The target is a bacterial NAD(P)H-dependent FMN reductase.

Target sequence: MKKILAFTGSNSKNSINEKLMSTALNTIPSEQIERIVLSEVDLPIFSLQEEQKGFPESLKELFKQFSQADGFIISSPEHNGLPTAFLKNIIDWMSRIDQKFFGEKPVLLLSTSPGRNGGASNLKVLEQLLPIWGGNLTGTFALGSFSHSFDQDSMQITDAKQAIKLEKSVQNFLQILHS

Starting binder sequence: SSDADEFARRFFRALRRETRGRLRSPADRARFADVDRRLEDLGSGRRSSEADMLDAAQALADLRAASSPADRRALQQLLFQFVDFLDEYERRRR

Co-folded model of the target and the binder:
């Protein structure tokens, strides 16, 4: 059975990107999903000095989880047009163990924000860089204007076009995962 | 623009034909009546707003949710084509 590692690039447990993730995963059998809370991965800010102390145990465990995954779904909040400093720090540490830490496996990138852009700018940055880290991008999906586009009571995207676009992105990812 | 409008009418006429031809279940064919009317209006140009197109997409999605497993698969593919159309339509309109 293929295993999907799913996480948000935020250190906030109840972020709108966590809500988008939950909706994206809704149609995938839960036994295929390993959902991790990156905010619980305790890592100092990367530096060569910190690396000389050895890899933290939390990092070794995270790398093991990545290695066991067959594919990744990542919801990446946008800070100043970029991924969060928190997510970037995870990437910095992971790349010291193995530059290709995604293992050439499929990756679906999601983002949402209160603004119209929906985090699309940070997804473009990640799209360009993902191959360096061994990621095989299958698609991106950005949901703009979260408060109007997402009904938090039903946990559903309110606009038919955007809802179908997310479904299409997930199905394309699954097709590549199972190919 | 008139190019985008002609593109849209052609798409909706084809989508209507294809949807009608792919539904196998009599119950799903009966449920198709509302979608059929919406697609006819869009294909003829009697309706042409983005809101009308989104309403048709929602109606098609609702039909999929109520459909048999076999018809649901066909409708899913048609909904994906619909989304691709909406992106191309927006590109042509600008």
């Amino acid at each position: 059975m293929k295993k999907i590692l799913a996480f948000t690039g935020s250190n906030s447990k109840n972020s709108i990107n966590e809500k988008l993730m939950s909706t994206a995963l809704n149609t995938i059998p839960s036994e295929q999903i390993e959902r991790i809370v990156l905010s619980e991965v305790d890592l100092p800010i990367f530096s060569l000095q910190e690396e000389q102390k050895g890899f933290p145990e939390s990092l070794k465990e995270l790398f093991k989880q990545f290695s066991q995954a067959d594919g990744f779904i990542i919801s990446s909040p946008e800070h100043n047009g970029l991924p969060t400093a928190f997510l970037k720090n995870i990437i910095d540490w992971m790349s010291r163990i193995d530059q290709k830490f995604f293992g050439e496996k499929p990756v679906l990138l999601l983002s949402t924000s209160p603004g119209r852009n929906g985090g699309a700018s940070n997804l473009k940055v990640l799209e360009q860089l993902l191959p360096i880290w061994g990621g095989n991008l299958t698609g991106t999906f950005a949901l703009g204007s979260f408060s109007h586009s997402f009904d938090q009571d039903s946990m559903q995207i309110t606009d038919a076009k955007q809802a179908i676009k997310l479904e299409k992105s997930v199905q394309n990812f699954l097709q590549i995962l199972h190919s | 623009s008139s190019d985008a409008d002609e593109f849209a009418r052609r798409f909706f006429r084809a989508l209507r034909r294809e949807t009608r031809g792919r539904l196998r279940s009599p119950a799903d064919r009966a449920r198709f009546a509302d979608v059929d009317r919406r697609l006819e209006d869009l294909g003829s140009g009697r309706r042409s707003s983005e809101a009308d197109m989104l309403d048709a997409a929602q109606a098609l999605a609702d039909l999929r949710a109520a459909s048999s497993p076999a018809d649901r698969r066909a409708l899913q593919q048609l909904l994906f084509q619909f989304v691709d159309f909406l992106d191309e339509y927006e590109r042509r309109r600008r």

Every structure and every effect on binding described here is a computed prediction, not a measurement.

## Step 1: L79F

Is binding to the target diminished in the binder's L79F variant?

Prediction: Yes, greatly diminished. Leu79, in the binder's fourth helix, packs against the target's Ile164. With phenylalanine there, no reliable complex emerges, perhaps because the rigid ring is too bulky. The starting design remains the running best.

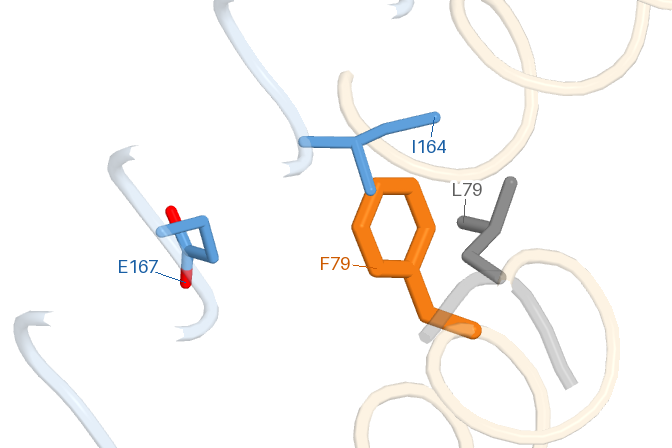
L79F beside the target's Ile164 and Glu167, with the old side chain gray, the new one orange and target residues blue. The close-ups each come from a single predicted structure, whose polar contacts are dashed; the text counts only contacts that most of the models share.

## Step 2: R64Q and V83A

Tell me plainly whether R64Q with V83A helps or harms the binder's binding.

Prediction: Harms, severely. Arg64 in helix 3 forms a salt bridge with the target's Glu167, and Val83 in helix 4 rests against its Ile164 and Lys165. The replacements remove a charge and shrink a nonpolar side chain, and the binder's placement becomes uncertain. Either could be responsible, and neither is kept.

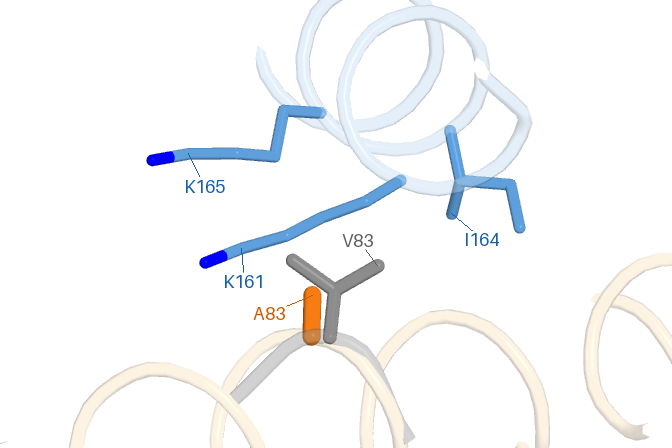
V83A near the target's Lys161, Ile164 and Lys165, with the variant overlaid on the earlier design's pose.

## Step 3: T19V and Q76K

May I ask whether the variant with T19V and Q76K binds less or more avidly than the running best?

Prediction: More avidly. Position 19 in helix 1 makes no lasting target contact with either side chain. In helix 4, Gln76 grazes the target's Gln171, while Lys76 grazes both Gln171 and Glu167, whose negative charge may suit it. Elsewhere, the binder's Leu54 gains packing on the target's Lys161, and its Glu90 loses a salt bridge to that lysine. Neither replacement can be credited alone, and both enter the running best.

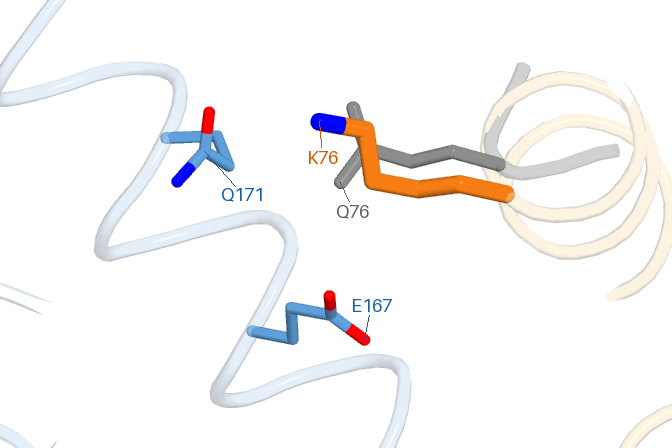
Q76K with the target's Glu167 and Gln171.

## Step 4: A61L and R64K

I would like to ask whether A61L with R64K is bad news for binding.

Prediction: Yes, it's bad news. In helix 3, Ala61 only brushes the target's Ala160, whereas Leu61 packs on Ala160 and Ile164. Lys64 preserves the salt bridge to the target's Glu167. The binder's Lys76 gains packing on Glu167 and a hydrogen bond to Gln171, though its Leu54 loses its packing on Lys161. These mostly added contacts do not explain the decline, and the pair is dropped.

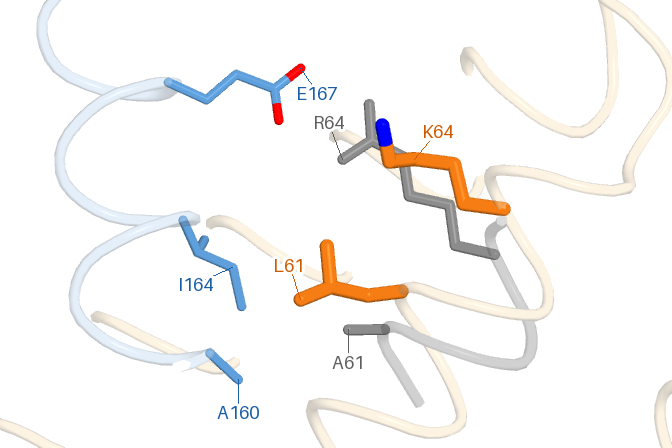
A61L and R64K with the target's Ala160, Ile164 and Glu167.

## Step 5: R37A

Is binding to the target diminished in the R37A variant?

Prediction: No, it is essentially undiminished. Neither arginine nor alanine at this helix 2 position holds a contact with the target, so the charge seems dispensable. The running best is unchanged.

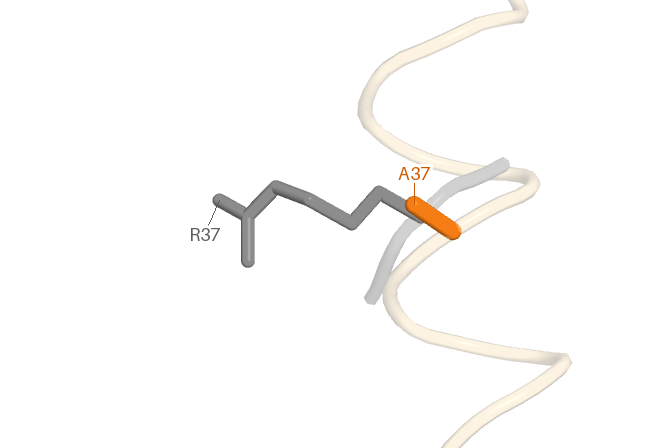
R37A, with no target residue near enough to draw.

## Step 6: A70D

Tell me plainly whether A70D helps or harms binding.

Prediction: Neither, really. Position 70 in helix 4 has no stable target contact before or after. The binder's Lys76 picks up packing on the target's Glu167, to no evident benefit. Ala70 stays.

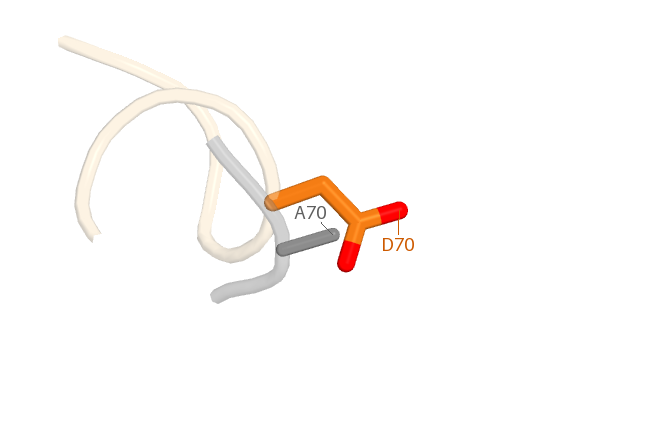
A70D, with no target residue within drawing range.

## Step 7: F80W

May I ask whether the F80W variant binds less or more avidly than the running best?

Prediction: Far less avidly. Phe80 in helix 4 lies against the target's Ile164, Glu167, Lys168 and Gln171. Tryptophan retains only the last two, suggesting that its larger ring cannot settle into the same space beside Ile164. Phe80 is retained.

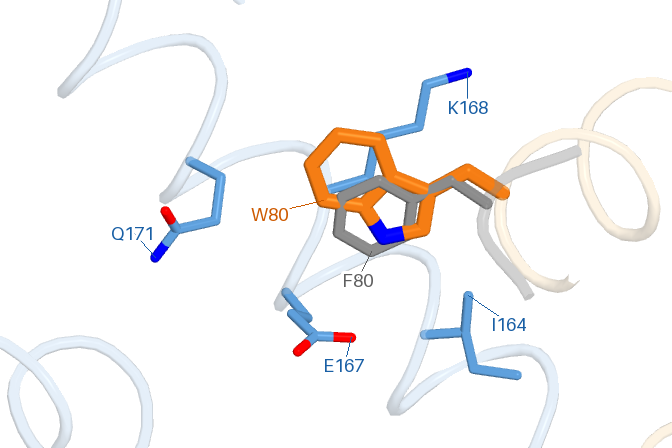
F80W among the target's Ile164, Glu167, Lys168 and Gln171.

## Step 8: L79V and L86Y

If you don't mind my asking, is L79V with L86Y bad news for binding?

Prediction: Yes, very bad news. In helix 4, Leu79 packs on the target's Ile164 and Leu86 on its Lys161. The variant yields no trustworthy bound arrangement. Valine may be too short or tyrosine too large, but their effects cannot be separated. Both leucines stay.

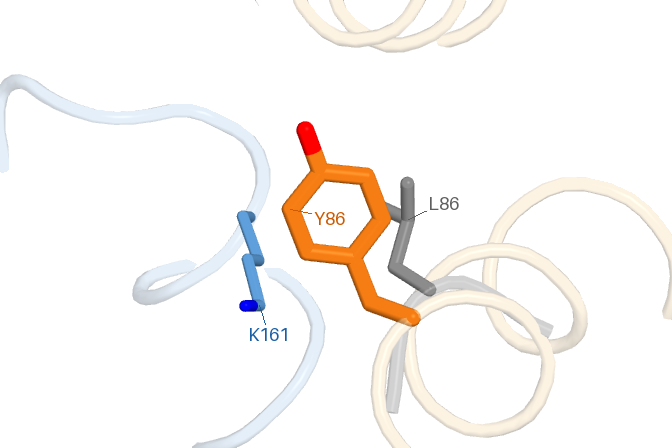
L86Y near the target's Lys161, with the variant superimposed on the earlier design's pose.

## Step 9: L86Q and E90W

Is binding diminished in the variant with L86Q and E90W?

Prediction: Yes, diminished. In helix 4, Gln86 still packs on the target's Lys161, as leucine does. Glu90 skims that lysine, while Trp90 makes no lasting target contact. The binder's Val83 gains packing on Lys161. A more polar neighbor for the lysine's hydrocarbon stem, or the loss of a nearby negative charge, could account for the decline. Neither replacement is adopted.

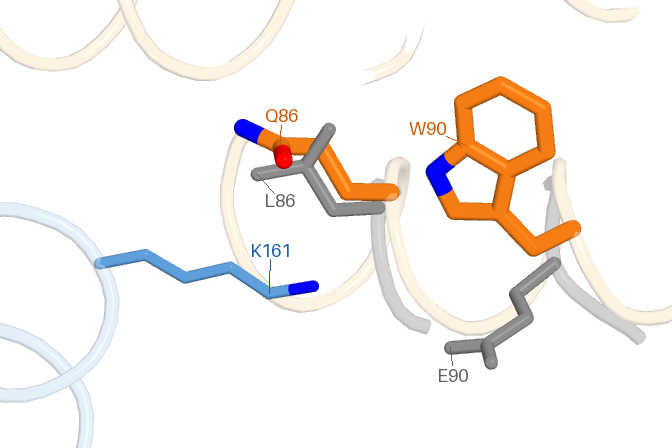
L86Q and E90W with the target's Lys161.

## Step 10: V83L

Tell me plainly whether V83L helps or harms binding.

Prediction: Harms, badly. Val83 fits against the target's Ile164 and Lys165, yet with leucine, just one carbon larger, the binder finds no dependable placement. Since the variant containing alanine here also fares poorly, valine's particular size and shape probably matter. Val83 remains.

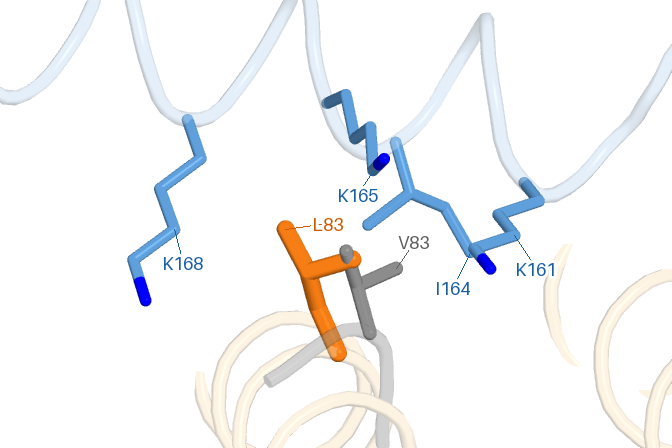
V83L near the target's Lys161, Ile164, Lys165 and Lys168.

## Step 11: R64F

May I ask whether the R64F variant binds less or more avidly than the running best?

Prediction: Much less avidly. Phenylalanine cannot reproduce Arg64's salt bridge to the target's Glu167, and no convincing complex forms. Charge likely matters here: the variant containing Gln64 also loses its placement, while the one containing Lys64 keeps the bridge and suffers less. Arg64 stays.

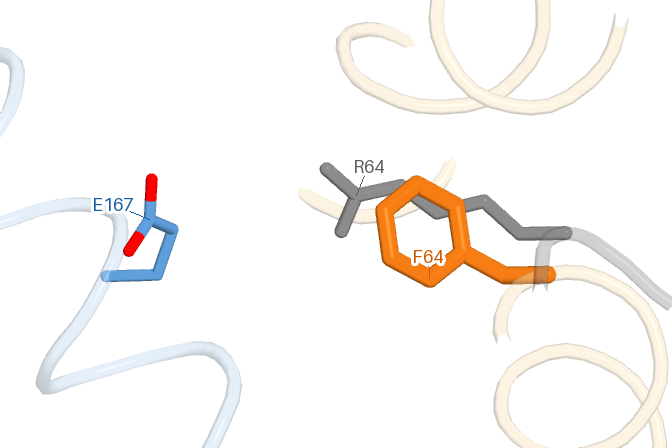
R64F beside the target's Glu167.

## Step 12: A57L

I would like to ask whether A57L is bad news for binding.

Prediction: No, it's good news. Ala57 in helix 3 hardly reaches the target's Ala160, whereas leucine packs on Lys161 and Ile164, probably covering more of their nonpolar surface. The binder's Lys76 also gains a hydrogen bond to the target's Gln171, while its Gln58 stops packing on Ala160. A57L joins the running best.

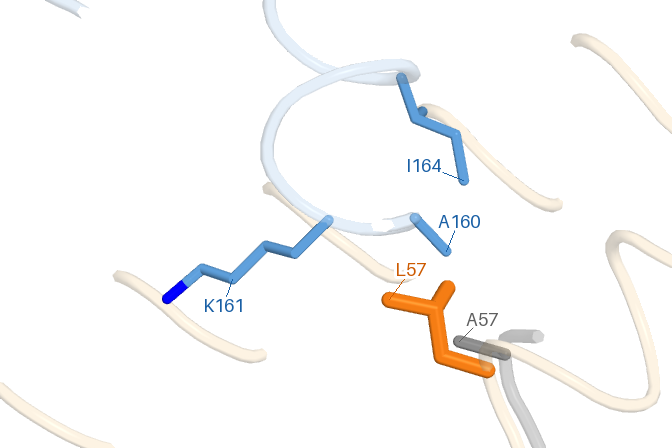
A57L with the target's Ala160, Lys161 and Ile164.

## Step 13: Q58R and K76F

Is binding diminished in the variant with Q58R and K76F?

Prediction: Yes, sharply diminished. Position 58 in helix 3 only grazes the target's Ala160, as either glutamine or arginine. Phe76 packs on the target's Glu167 and Gln171 but gives up lysine's charge and its hydrogen bond to Gln171. That may be a poor trade beside polar residues, though Arg58 could share the blame. Both replacements are discarded.

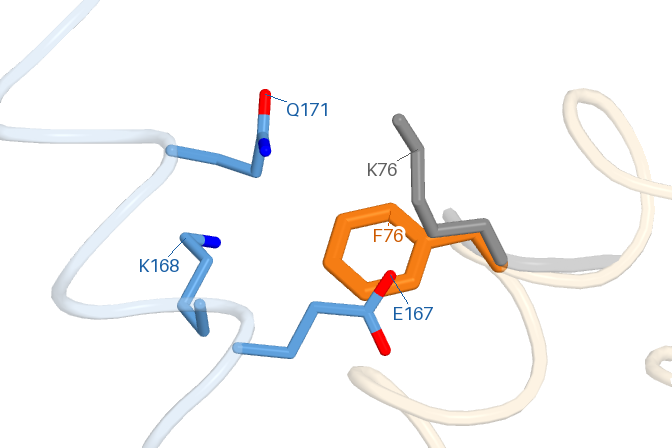
K76F with the target's Glu167, Lys168 and Gln171.

## Step 14: A66R

Tell me plainly whether A66R helps or harms binding.

Prediction: Neither, really. At this helix 3 position, even the long arginine makes no persistent contact with the target. The running best keeps Ala66.

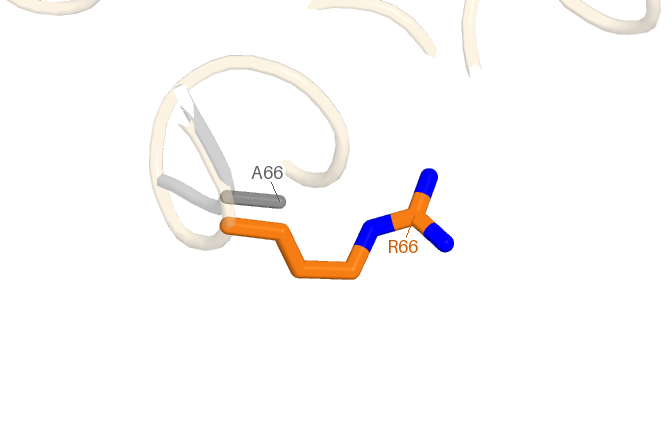
A66R, with no target residue close enough to show.

## Step 15: Y89W

May I ask whether the Y89W variant binds less or more avidly than the running best?

Prediction: About equally avidly. Although position 89 is in helix 4, neither aromatic ring engages the target steadily. Tyr89 stays.

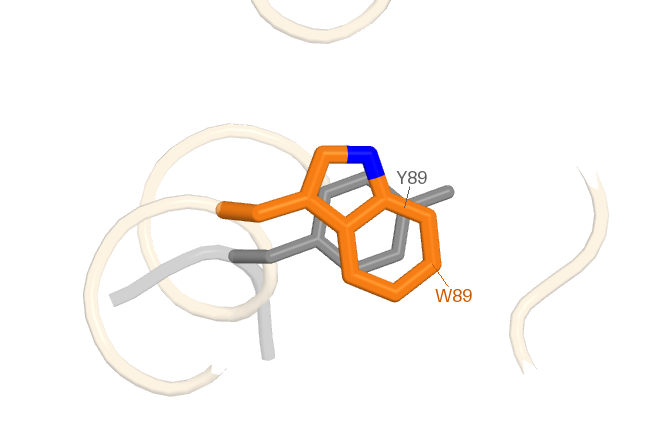
Y89W, with no target residue near enough to appear.

## What the target wants

The best design overall carries T19V, Q76K and A57L. It is predicted to bind far better than the starting design, with a confidently modelled interface.

Final binder sequence: SSDADEFARRFFRALRREVRGRLRSPADRARFADVDRRLEDLGSGRRSSEADMLDALQALADLRAASSPADRRALKQLLFQFVDFLDEYERRRR

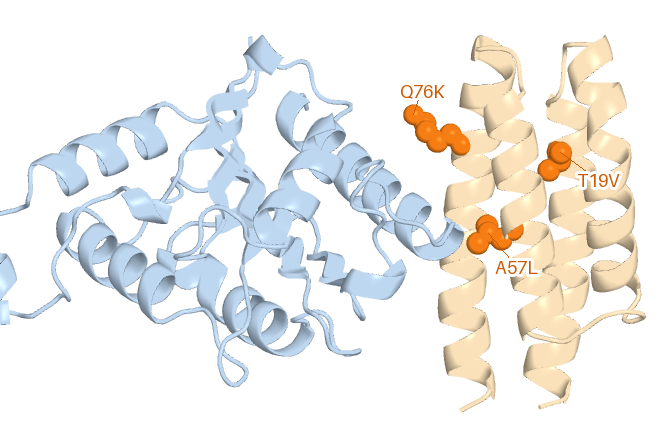
The final complex, with the target pale blue, the binder pale orange and side chains that differ from the start as orange spheres.

The predictions favor closely fitted nonpolar side chains around the target's Ile164, supplied by the binder's Leu57, Leu79, Phe80 and Val83. Leu57, Val83 and Leu86 also lie against the target's Lys161.

Around this core, they favor complementary polar partners. The binder's Arg64 pairs with the target's Glu167, and its Lys76 hydrogen-bonds to Gln171. Its Asp84 pairs with Lys168 and its Asp87 with Lys161 and Lys165, although neither aspartate is tested by replacement.

The predictions argue against enlarging binder residues 79, 80 or 83, or removing the positive charge at 64. Added bulk pays off at 57, where alanine falls short of the target's surface, but extra contacts alone do not ensure better predicted binding. The replacements at 37, 66, 70 and 89, which make no steady target contact, change little.